Mutating a nanobody against a DUF2283 domain-containing protein

The target, a DUF2283 domain-containing protein: MKMFYDPEVDALTIILVEDKAEESEEVLPNVIFDYSKDGKVISIEILKAKKTLEALENLNKLLEAVGRP

The starting nanobody, numbered sequentially along its chain: QVQLVESGGGLVQAGDSLRVSCAGSGFTFRGYVMGWFRQAPGKEREFVASIKRNGITYYADSVRGRFTISRDNAESMMYLQMNSLKPEDTAVYYCAAADPYSGIKLPPDEVDYWGQGTQVTVSS

Folding the sequences together gives this model.
């Protein structure tokens, strides 16, 4: 797994597997998955990374706060 | 002002190689999905190849294995190396730029900026 942060565009790239991409999809706001032909996620782009990661952290805190019965 | 300027087109023989270039200015090149499209006389503009800001590439089936897209973010340049050229590759080749949210297959209606094109002619 390799990670690159580009501060000029505030974007984080996470390379999970080196393979050929067949499709890209924005699966959450500012979170893009790249898929291989067999449907595996091969890389992730996080755009507006500082704000996006903050939002994901806050979402996790919300899930913990509401709990499950 | 955003500009995309293609260069390197020309007349070549079938089986030859040719490299076309695209120079981008007036926008943050490194943050964009870049692509090549082509349009033959009497046909609609068709997708050729794309390259994401992170270097991930995608190719139309008709060019896969023969064409290689690349980019140099420091120089704001994109390239298309075209090998084993065929007469059916004859077209005007257009540089395209789309924001990073665009899909890797780069639908034409998601393209934000187009170049003016460079003619590639492959004789048999």
């Amino acid at each position: 797994m390799k990670m690159f942060y580009d501060p000029e565009v505030d974007a984080l790239t996470i390379i999970l597997v080196e393979d050929k991409a067949e499709e890209s999809e924005e699966v959450l706001p500012n979170v893009i998955f790249d898929y291989s032909k067999d449907g595996k996620v091969i890389s992730i782009e996080i755009l507006k990374a500082k704000k996006t990661l903050e939002a994901l952290e806050n979402l996790n805190k919300l899930l913990e706060a509401v709990g499950r019965p | 002002q955003v500009q995309l300027v293609e260069s390197g087109g020309g007349l070549v023989q079938a089986g030859d190689s040719l490299r076309v270039s695209c120079a981008g200015s007036g926008f943050t090149f490194r943050g964009y999905v870049m692509g090549w499209f082509r349009q033959a006389p009497g046909k609609e503009r068709e997708f050729v190849a794309s390259i994401k800001r992170n270097g991930i590439t995608y190719y139309a089936d008709s060019v896969r294995g023969r064409f290689t897209i690349s980019r140099d973010n420091a120089e704001s340049m994109m390239y298309l190396q075209m090998n084993s050229l065929k007469p059916e590759d004859t077209a005007v080749y257009y540089c395209a730029a789309a924001d990073p949210y665009s899909g890797i297959k780069l639908p034409p209606d998601e393209v934000d900026y187009w170049g003016q094109g460079t003619q590639v002619t492959v004789s048999s």

All structures and outcomes here come from computation, not experiment.

Q: With R30N and N54V, is the nanobody expected to keep, gain or lose binding?

A: It is likely to keep it, and the parent sequence stays. In CDR1, N30 replaces salt bridges to target D6 and E8 with hydrogen bonds. In CDR2, V54 still touches target T13 but exchanges E45 for F4. These trades may roughly cancel.

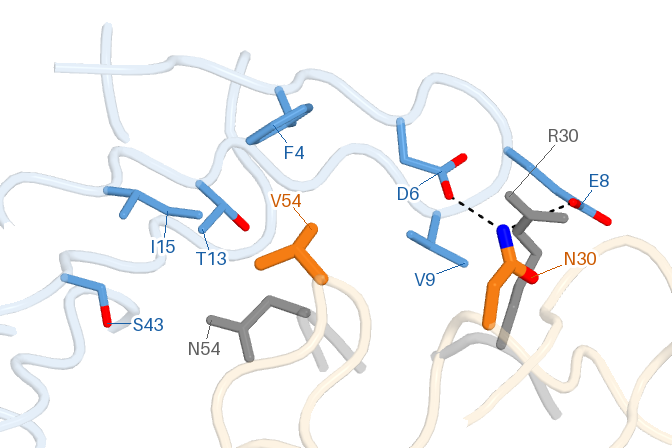
R30N and N54V near target F4, D6, E8 and T13, with old side chains gray, new ones orange and target residues blue. In every panel, a dashed line is a polar contact in that particular model; the description keeps to bonds found in a majority of the models.

Q: Do R30N and Y101K improve predicted binding, or are they a liability?

A: Neither, so the parent sequence stands. N30 behaves as before. In CDR3, K101 preserves tyrosine's contacts with target E26, N30 and L47, and its positive charge adds a salt bridge to E26, without a clear net benefit.

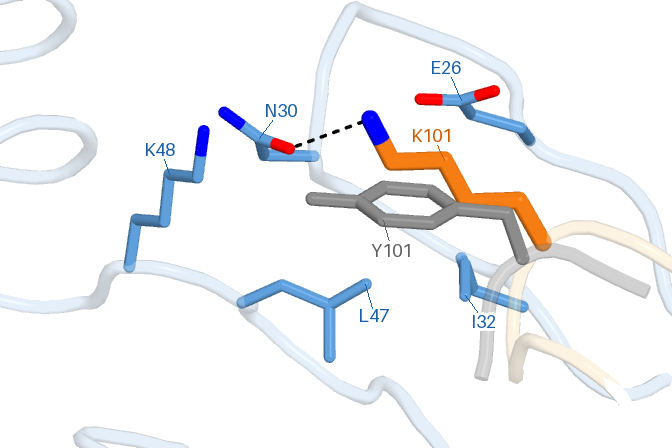
Y101K beside target E26, N30 and L47.

Q: How would you characterise the impact of P100H and I104P on the bound state?

A: It is predicted to be greatly destabilised, and both are discarded. In the parent's CDR3, P100 rests on target L47 and I104 on E23 and S24. The variant has no reliable placement, perhaps because removing one proline and introducing another reshapes the loop.

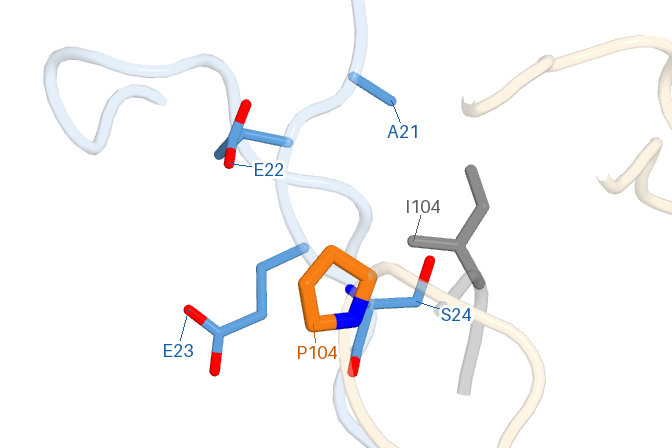
I104P laid onto the parent's pose near target E22, E23 and S24.

Q: Are V33T, N54V and Y101K bad news for binding?

A: No, predicted binding rises, and this becomes the parent sequence. V54 lies against target T13, K101 pairs with target E26, and CDR1 position 33 makes no lasting contact either way. N54V and Y101K were each neutral alongside R30N, so no single mutation can take the credit.

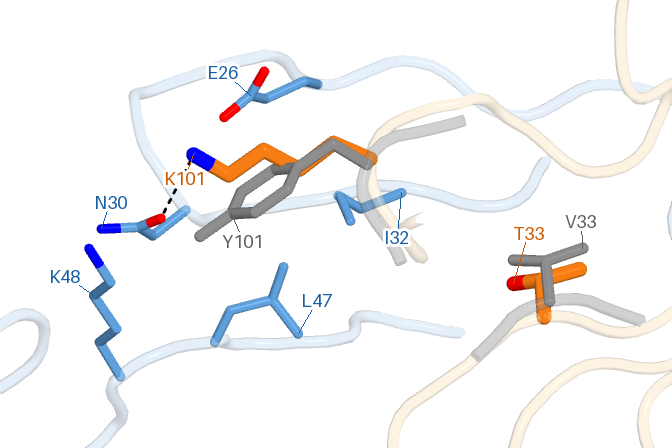
Y101K and V33T, with target E26, N30 and L47.

Q: How would R53S, V54F and K101L change engagement with the target?

A: They sharply weaken modelled engagement and are dropped. No dependable complex emerges. Serine gives up CDR2 R53's salt bridge to target E45 and hydrogen bond to T13, leucine cannot pair with target E26, and phenylalanine might crowd T13. Any of these could matter.

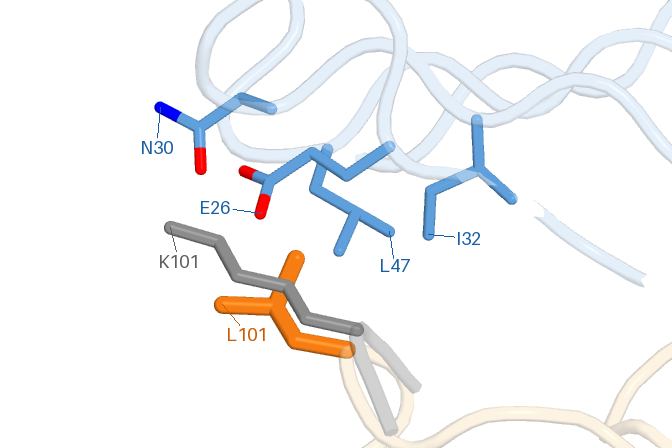
K101L near target E26, I32 and L47.

Q: Should we expect R53V, I56V and P100V to keep, gain or lose binding?

A: A large loss is likely, and the parent sequence remains. The variant's position on the target is uncertain. I56 in CDR2 only grazed the target, so better suspects are the missing charge beside target E45 and the loss of proline's rigidity beside target L47.

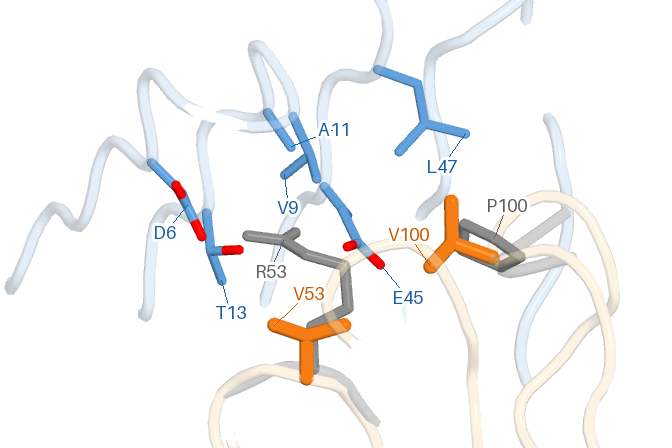
R53V and P100V laid onto the parent's pose near target T13, E45 and L47.

Q: Are R53K and I56N an improvement or a liability?

A: They are a serious predicted liability and are rejected. Again the model finds no convincing pose. Lysine keeps the charge but may not reproduce arginine's reach to target T13 and E45, although the newly polar position 56 could also be responsible.

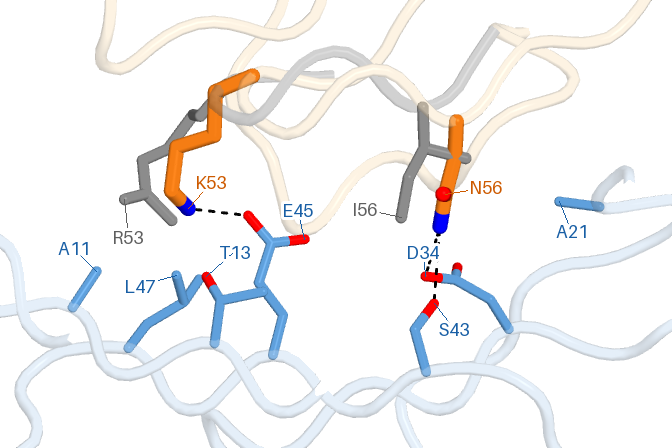
R53K and I56N near target T13, D34 and E45.

Q: What do K105R and E110K, both in CDR3, do to the bound state?

A: They stabilise it in the prediction, giving a new parent sequence. K105 formed a salt bridge with target E23; arginine's broad charged tip spans E22 and E23 and hydrogen-bonds to the E22 backbone. Position 110 has no stable contact before or after, though a positive charge may suit this acidic target.

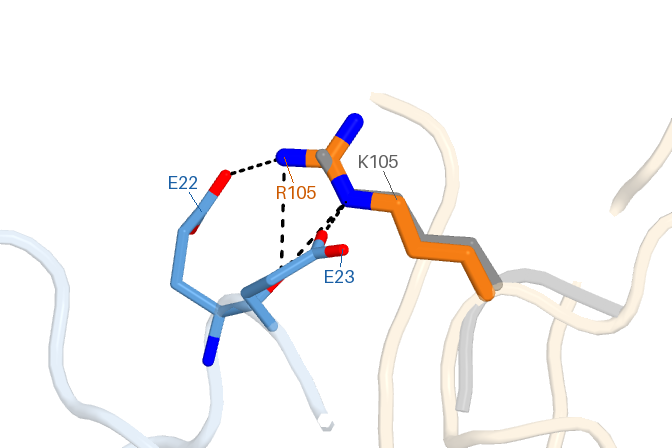
K105R beside target E22 and E23.

Q: Do K52R and K101L spell trouble for binding?

A: Yes, predicted binding suffers badly, and neither is kept. In CDR2, R52 retains lysine's salt bridges to target D34 and E45 but leans on I32 instead of D34. L101 still packs against the target but forfeits the salt bridge to its E26 and the hydrogen bond to its N30, plausibly the greater cost.

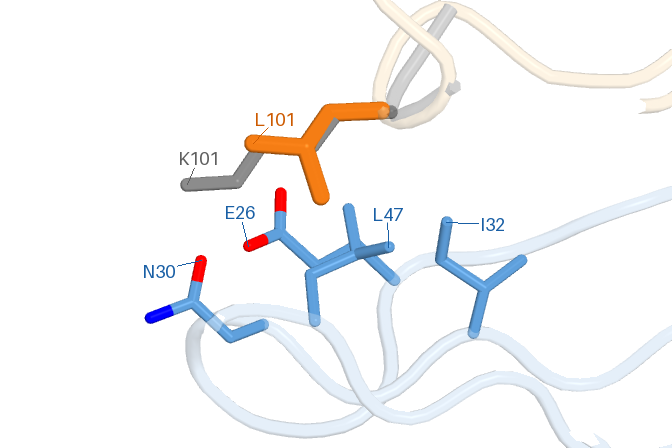
K101L beside target E26, N30, I32 and L47.

Q: How would Y58S and R105K alter engagement?

A: They weaken predicted engagement, so the parent sequence holds. In CDR2, Y58's ring lay against target E22, whereas serine hydrogen-bonds to the A21 backbone. K105 only brushes target E22. New contacts, including a salt bridge from nanobody R64 to E22, apparently fail to compensate.

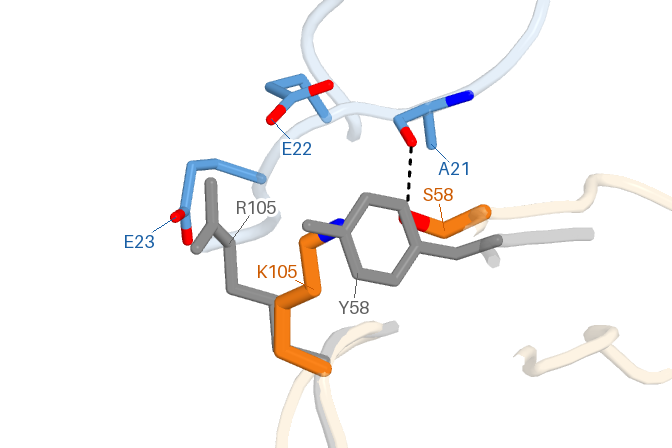
R105K and Y58S near target A21, E22 and E23.

Q: Is binding expected to be kept, gained or lost with R30F, G31L and R105Y?

A: Much of it is likely to be lost, and the mutations are set aside. No trustworthy pose results. The aromatic rings cannot replace R30's salt bridge to target D6 or R105's to E22 and E23, and leucine adds bulk where CDR1 glycine just skimmed target V9.

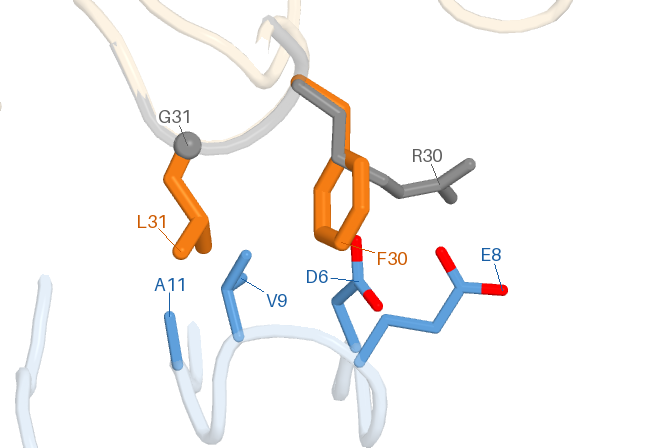
R30F and G31L laid onto the parent's pose near target D6, E8 and V9.

Q: Do the reversions V54N, K101Y and R105K help or hinder?

A: They greatly hinder predicted binding and are not adopted. N54 regains contact with target E45, but Y101 lacks the salt bridge to E26, K105 lacks the hydrogen bond to the E22 backbone, and nanobody I104 loses its backbone hydrogen bond to target S24. With T33 and K110 still present, the reverted positions seem to matter as a group.

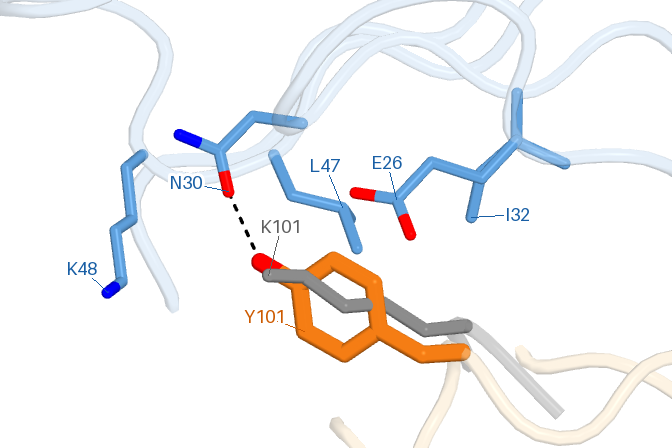
K101Y near target E26, N30 and L47.

Q: How does the bound state respond to P100G and K101R?

A: The model finds it destabilised, and the parent sequence is retained. Glycine hardly reaches target L47, where proline sat, and may loosen the loop. R101 keeps the salt bridge to target E26 but loses target N30, suggesting that charge is only part of lysine's fit.

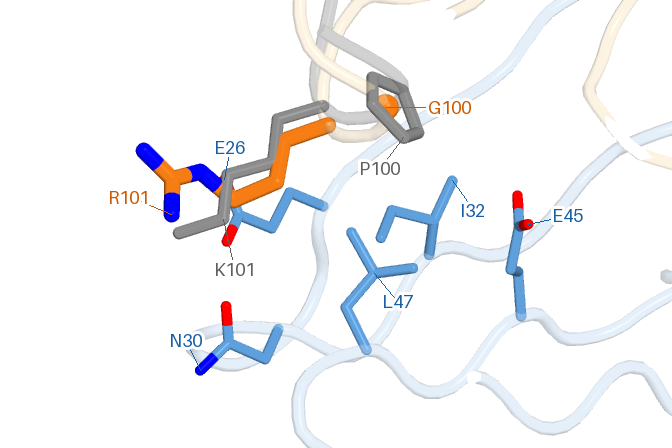
K101R and P100G near target E26, N30 and L47.

Q: Are Y58I and R105Q bad news?

A: Yes, computed binding falls steeply, and both are dropped. I58 still touches target E22. Q105 lies against target E23 and hydrogen-bonds to the S24 backbone, but being neutral it forms no salt bridge with E22 or E23, which probably contributes to the fall.

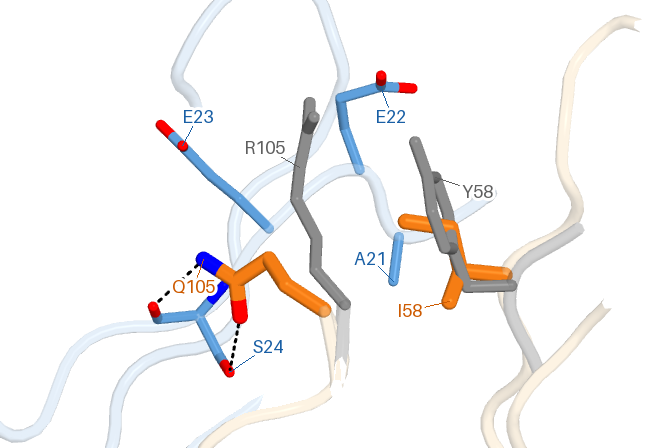
R105Q and Y58I near target E22, E23 and S24.

Q: What would V54N and Y58W do to engagement?

A: They weaken modelled engagement, leaving the parent sequence in place. N54 leaves target T13 to hydrogen-bond with D34 and E45, while W58 stays on E22. Nanobody K52 no longer packs against target D34, and I104 loses its backbone hydrogen bond to target S24. The new polar contacts may come at the expense of neighbouring ones.

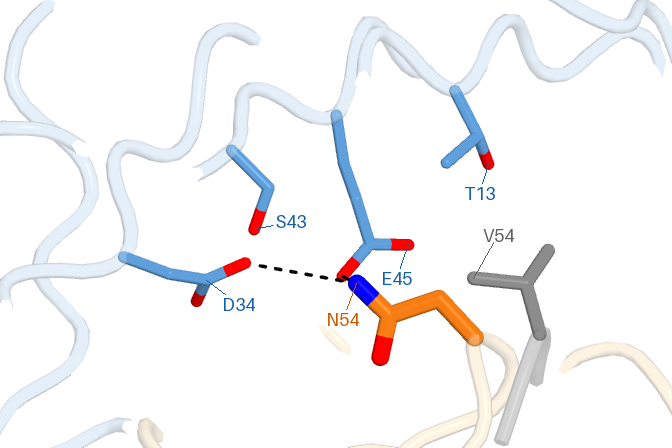
V54N near target T13, D34 and E45.

Q: With R30N and S102A, should binding hold, rise or fall?

A: It is likely to rise, and this is the new parent sequence. R30 had a salt bridge to target D6 and rested on E8; the shorter asparagine hydrogen-bonds to both. Nanobody T28 now meets target E8, R53 meets D6, and I104 packs on S24. CDR3 position 102 makes no persistent contact either way. R30N appeared in neutral variants earlier, so the gain may depend on S102A or the changed background.

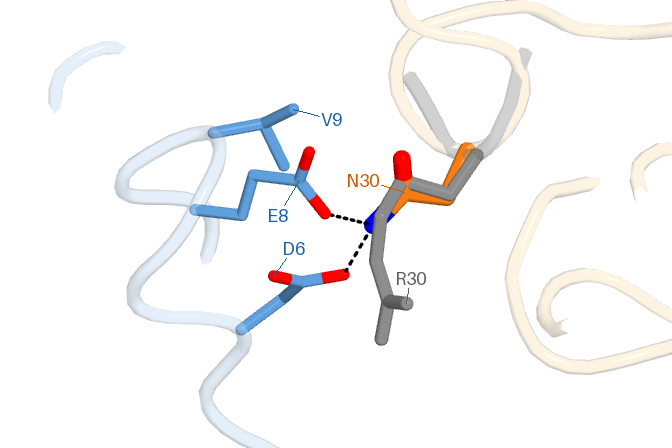
R30N beside target D6, E8 and V9.

Q: Are G31I, V54T and I104L an asset or a liability?

A: They are a major predicted liability and are discarded. I31 reaches target V9 and L47, and T54 adds E45 to its T13 contact. However, L104 abandons target E23 and S24, backbone hydrogen bond included, for A21, and nanobody T28, N30 and R53 lose contacts around target D6 and E8. Both ends of the interface appear disturbed.

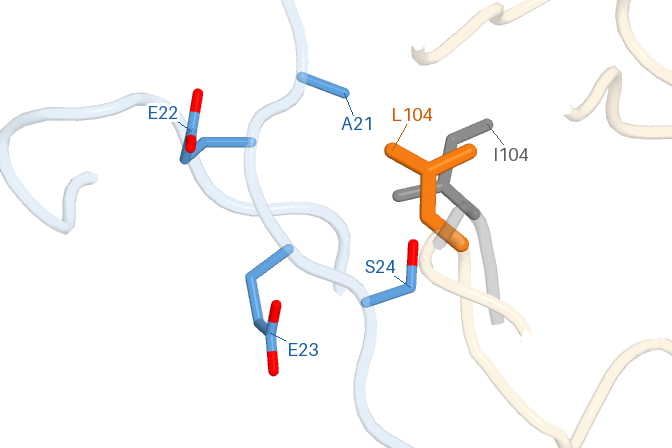
I104L near target A21, E23 and S24.

Q: How would you describe the bound state after T28N, R53K and Y58K?

A: It is strongly destabilised in the model, so the parent sequence stays. K58 gains a salt bridge to target E22, but K53 pairs with D6 instead of E45. N28 scarcely contacts target E8, and nanobody N30 loses its hydrogen bonds to D6 and E8. The gain at one end seemingly cannot offset the losses at the other.

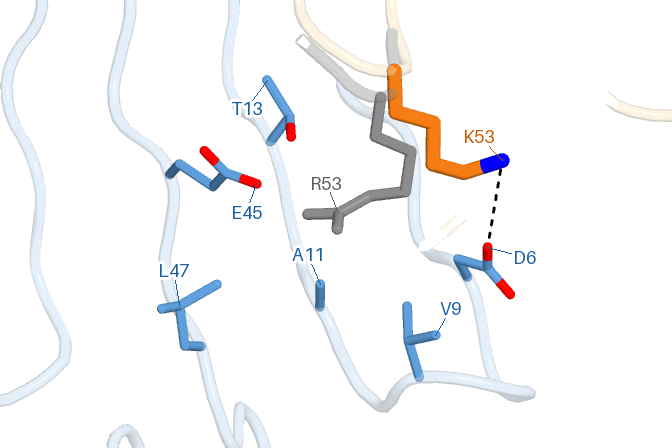
R53K near target D6, V9 and E45.

Q: Do R53H and D99L bode ill for binding?

A: Yes, predicted binding suffers, and neither is carried forward. H53 hydrogen-bonds to target D6 but gives up V9 and the E45 salt bridge. In CDR3, D99 only grazed target L47 and L99 makes no steady contact, yet nanobody K101 loses its bonds to target E26 and N30. D99 may help hold the loop in shape.

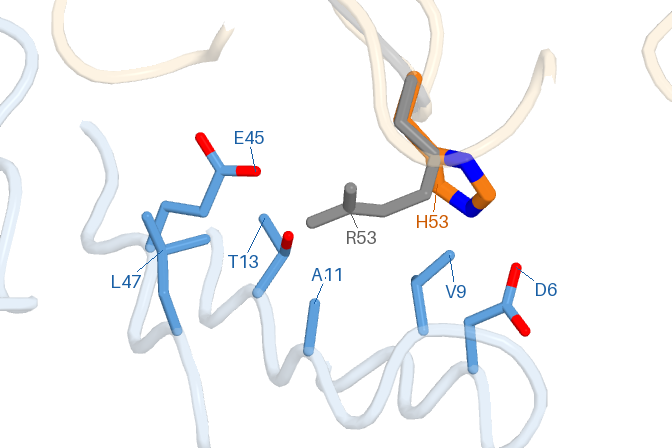
R53H near target D6, V9 and E45.

The best design carries R30N, V33T, N54V, Y101K, S102A, K105R and E110K. It has a confidently modelled interface and is predicted to bind far better than the start.

Its sequence: QVQLVESGGGLVQAGDSLRVSCAGSGFTFNGYTMGWFRQAPGKEREFVASIKRVGITYYADSVRGRFTISRDNAESMMYLQMNSLKPEDTAVYYCAAADPKAGIRLPPDKVDYWGQGTQVTVSS

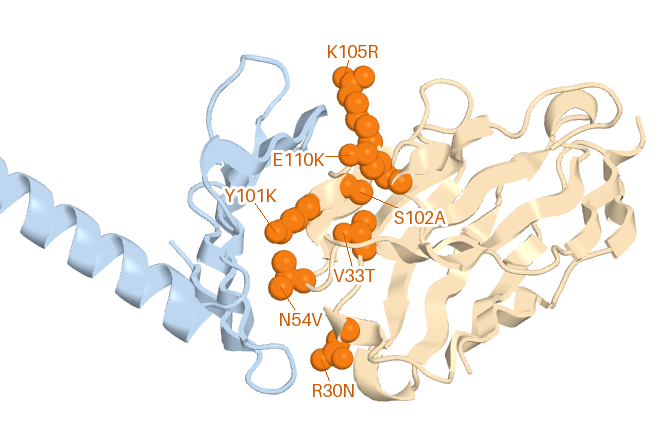
The final complex, with the target pale blue, the nanobody pale orange and the changed side chains as orange spheres.

What does this target want? The predictions favor positive side chains placed against its acidic residues: nanobody K52 at target D34 and E45, R53 at E45, K101 at E26, and R105 at E22 and E23. Shape seems to matter too, since every variant that exchanged lysine and arginine at these positions in the final design's direction of reversal, or away from its residue, fared worse. At target D6 and E8, a neutral hydrogen-bonding asparagine at position 30 suffices, with T28 alongside.

Around those charges, the predictions favor close packing: nanobody V54 on target T13, Y58 on E22, P100 on L47, and I104 on E23 and S24, with its backbone bonded to S24. T33, A102 and K110 arrived in improved variants without steady contacts, and their roles are unresolved.

The predictions argue against replacing R53, removing the charge at 101 or 105, adding bulk at G31, and altering Y58, P100 or I104. No mutation was tested alone, so each of these preferences is inferred from combinations.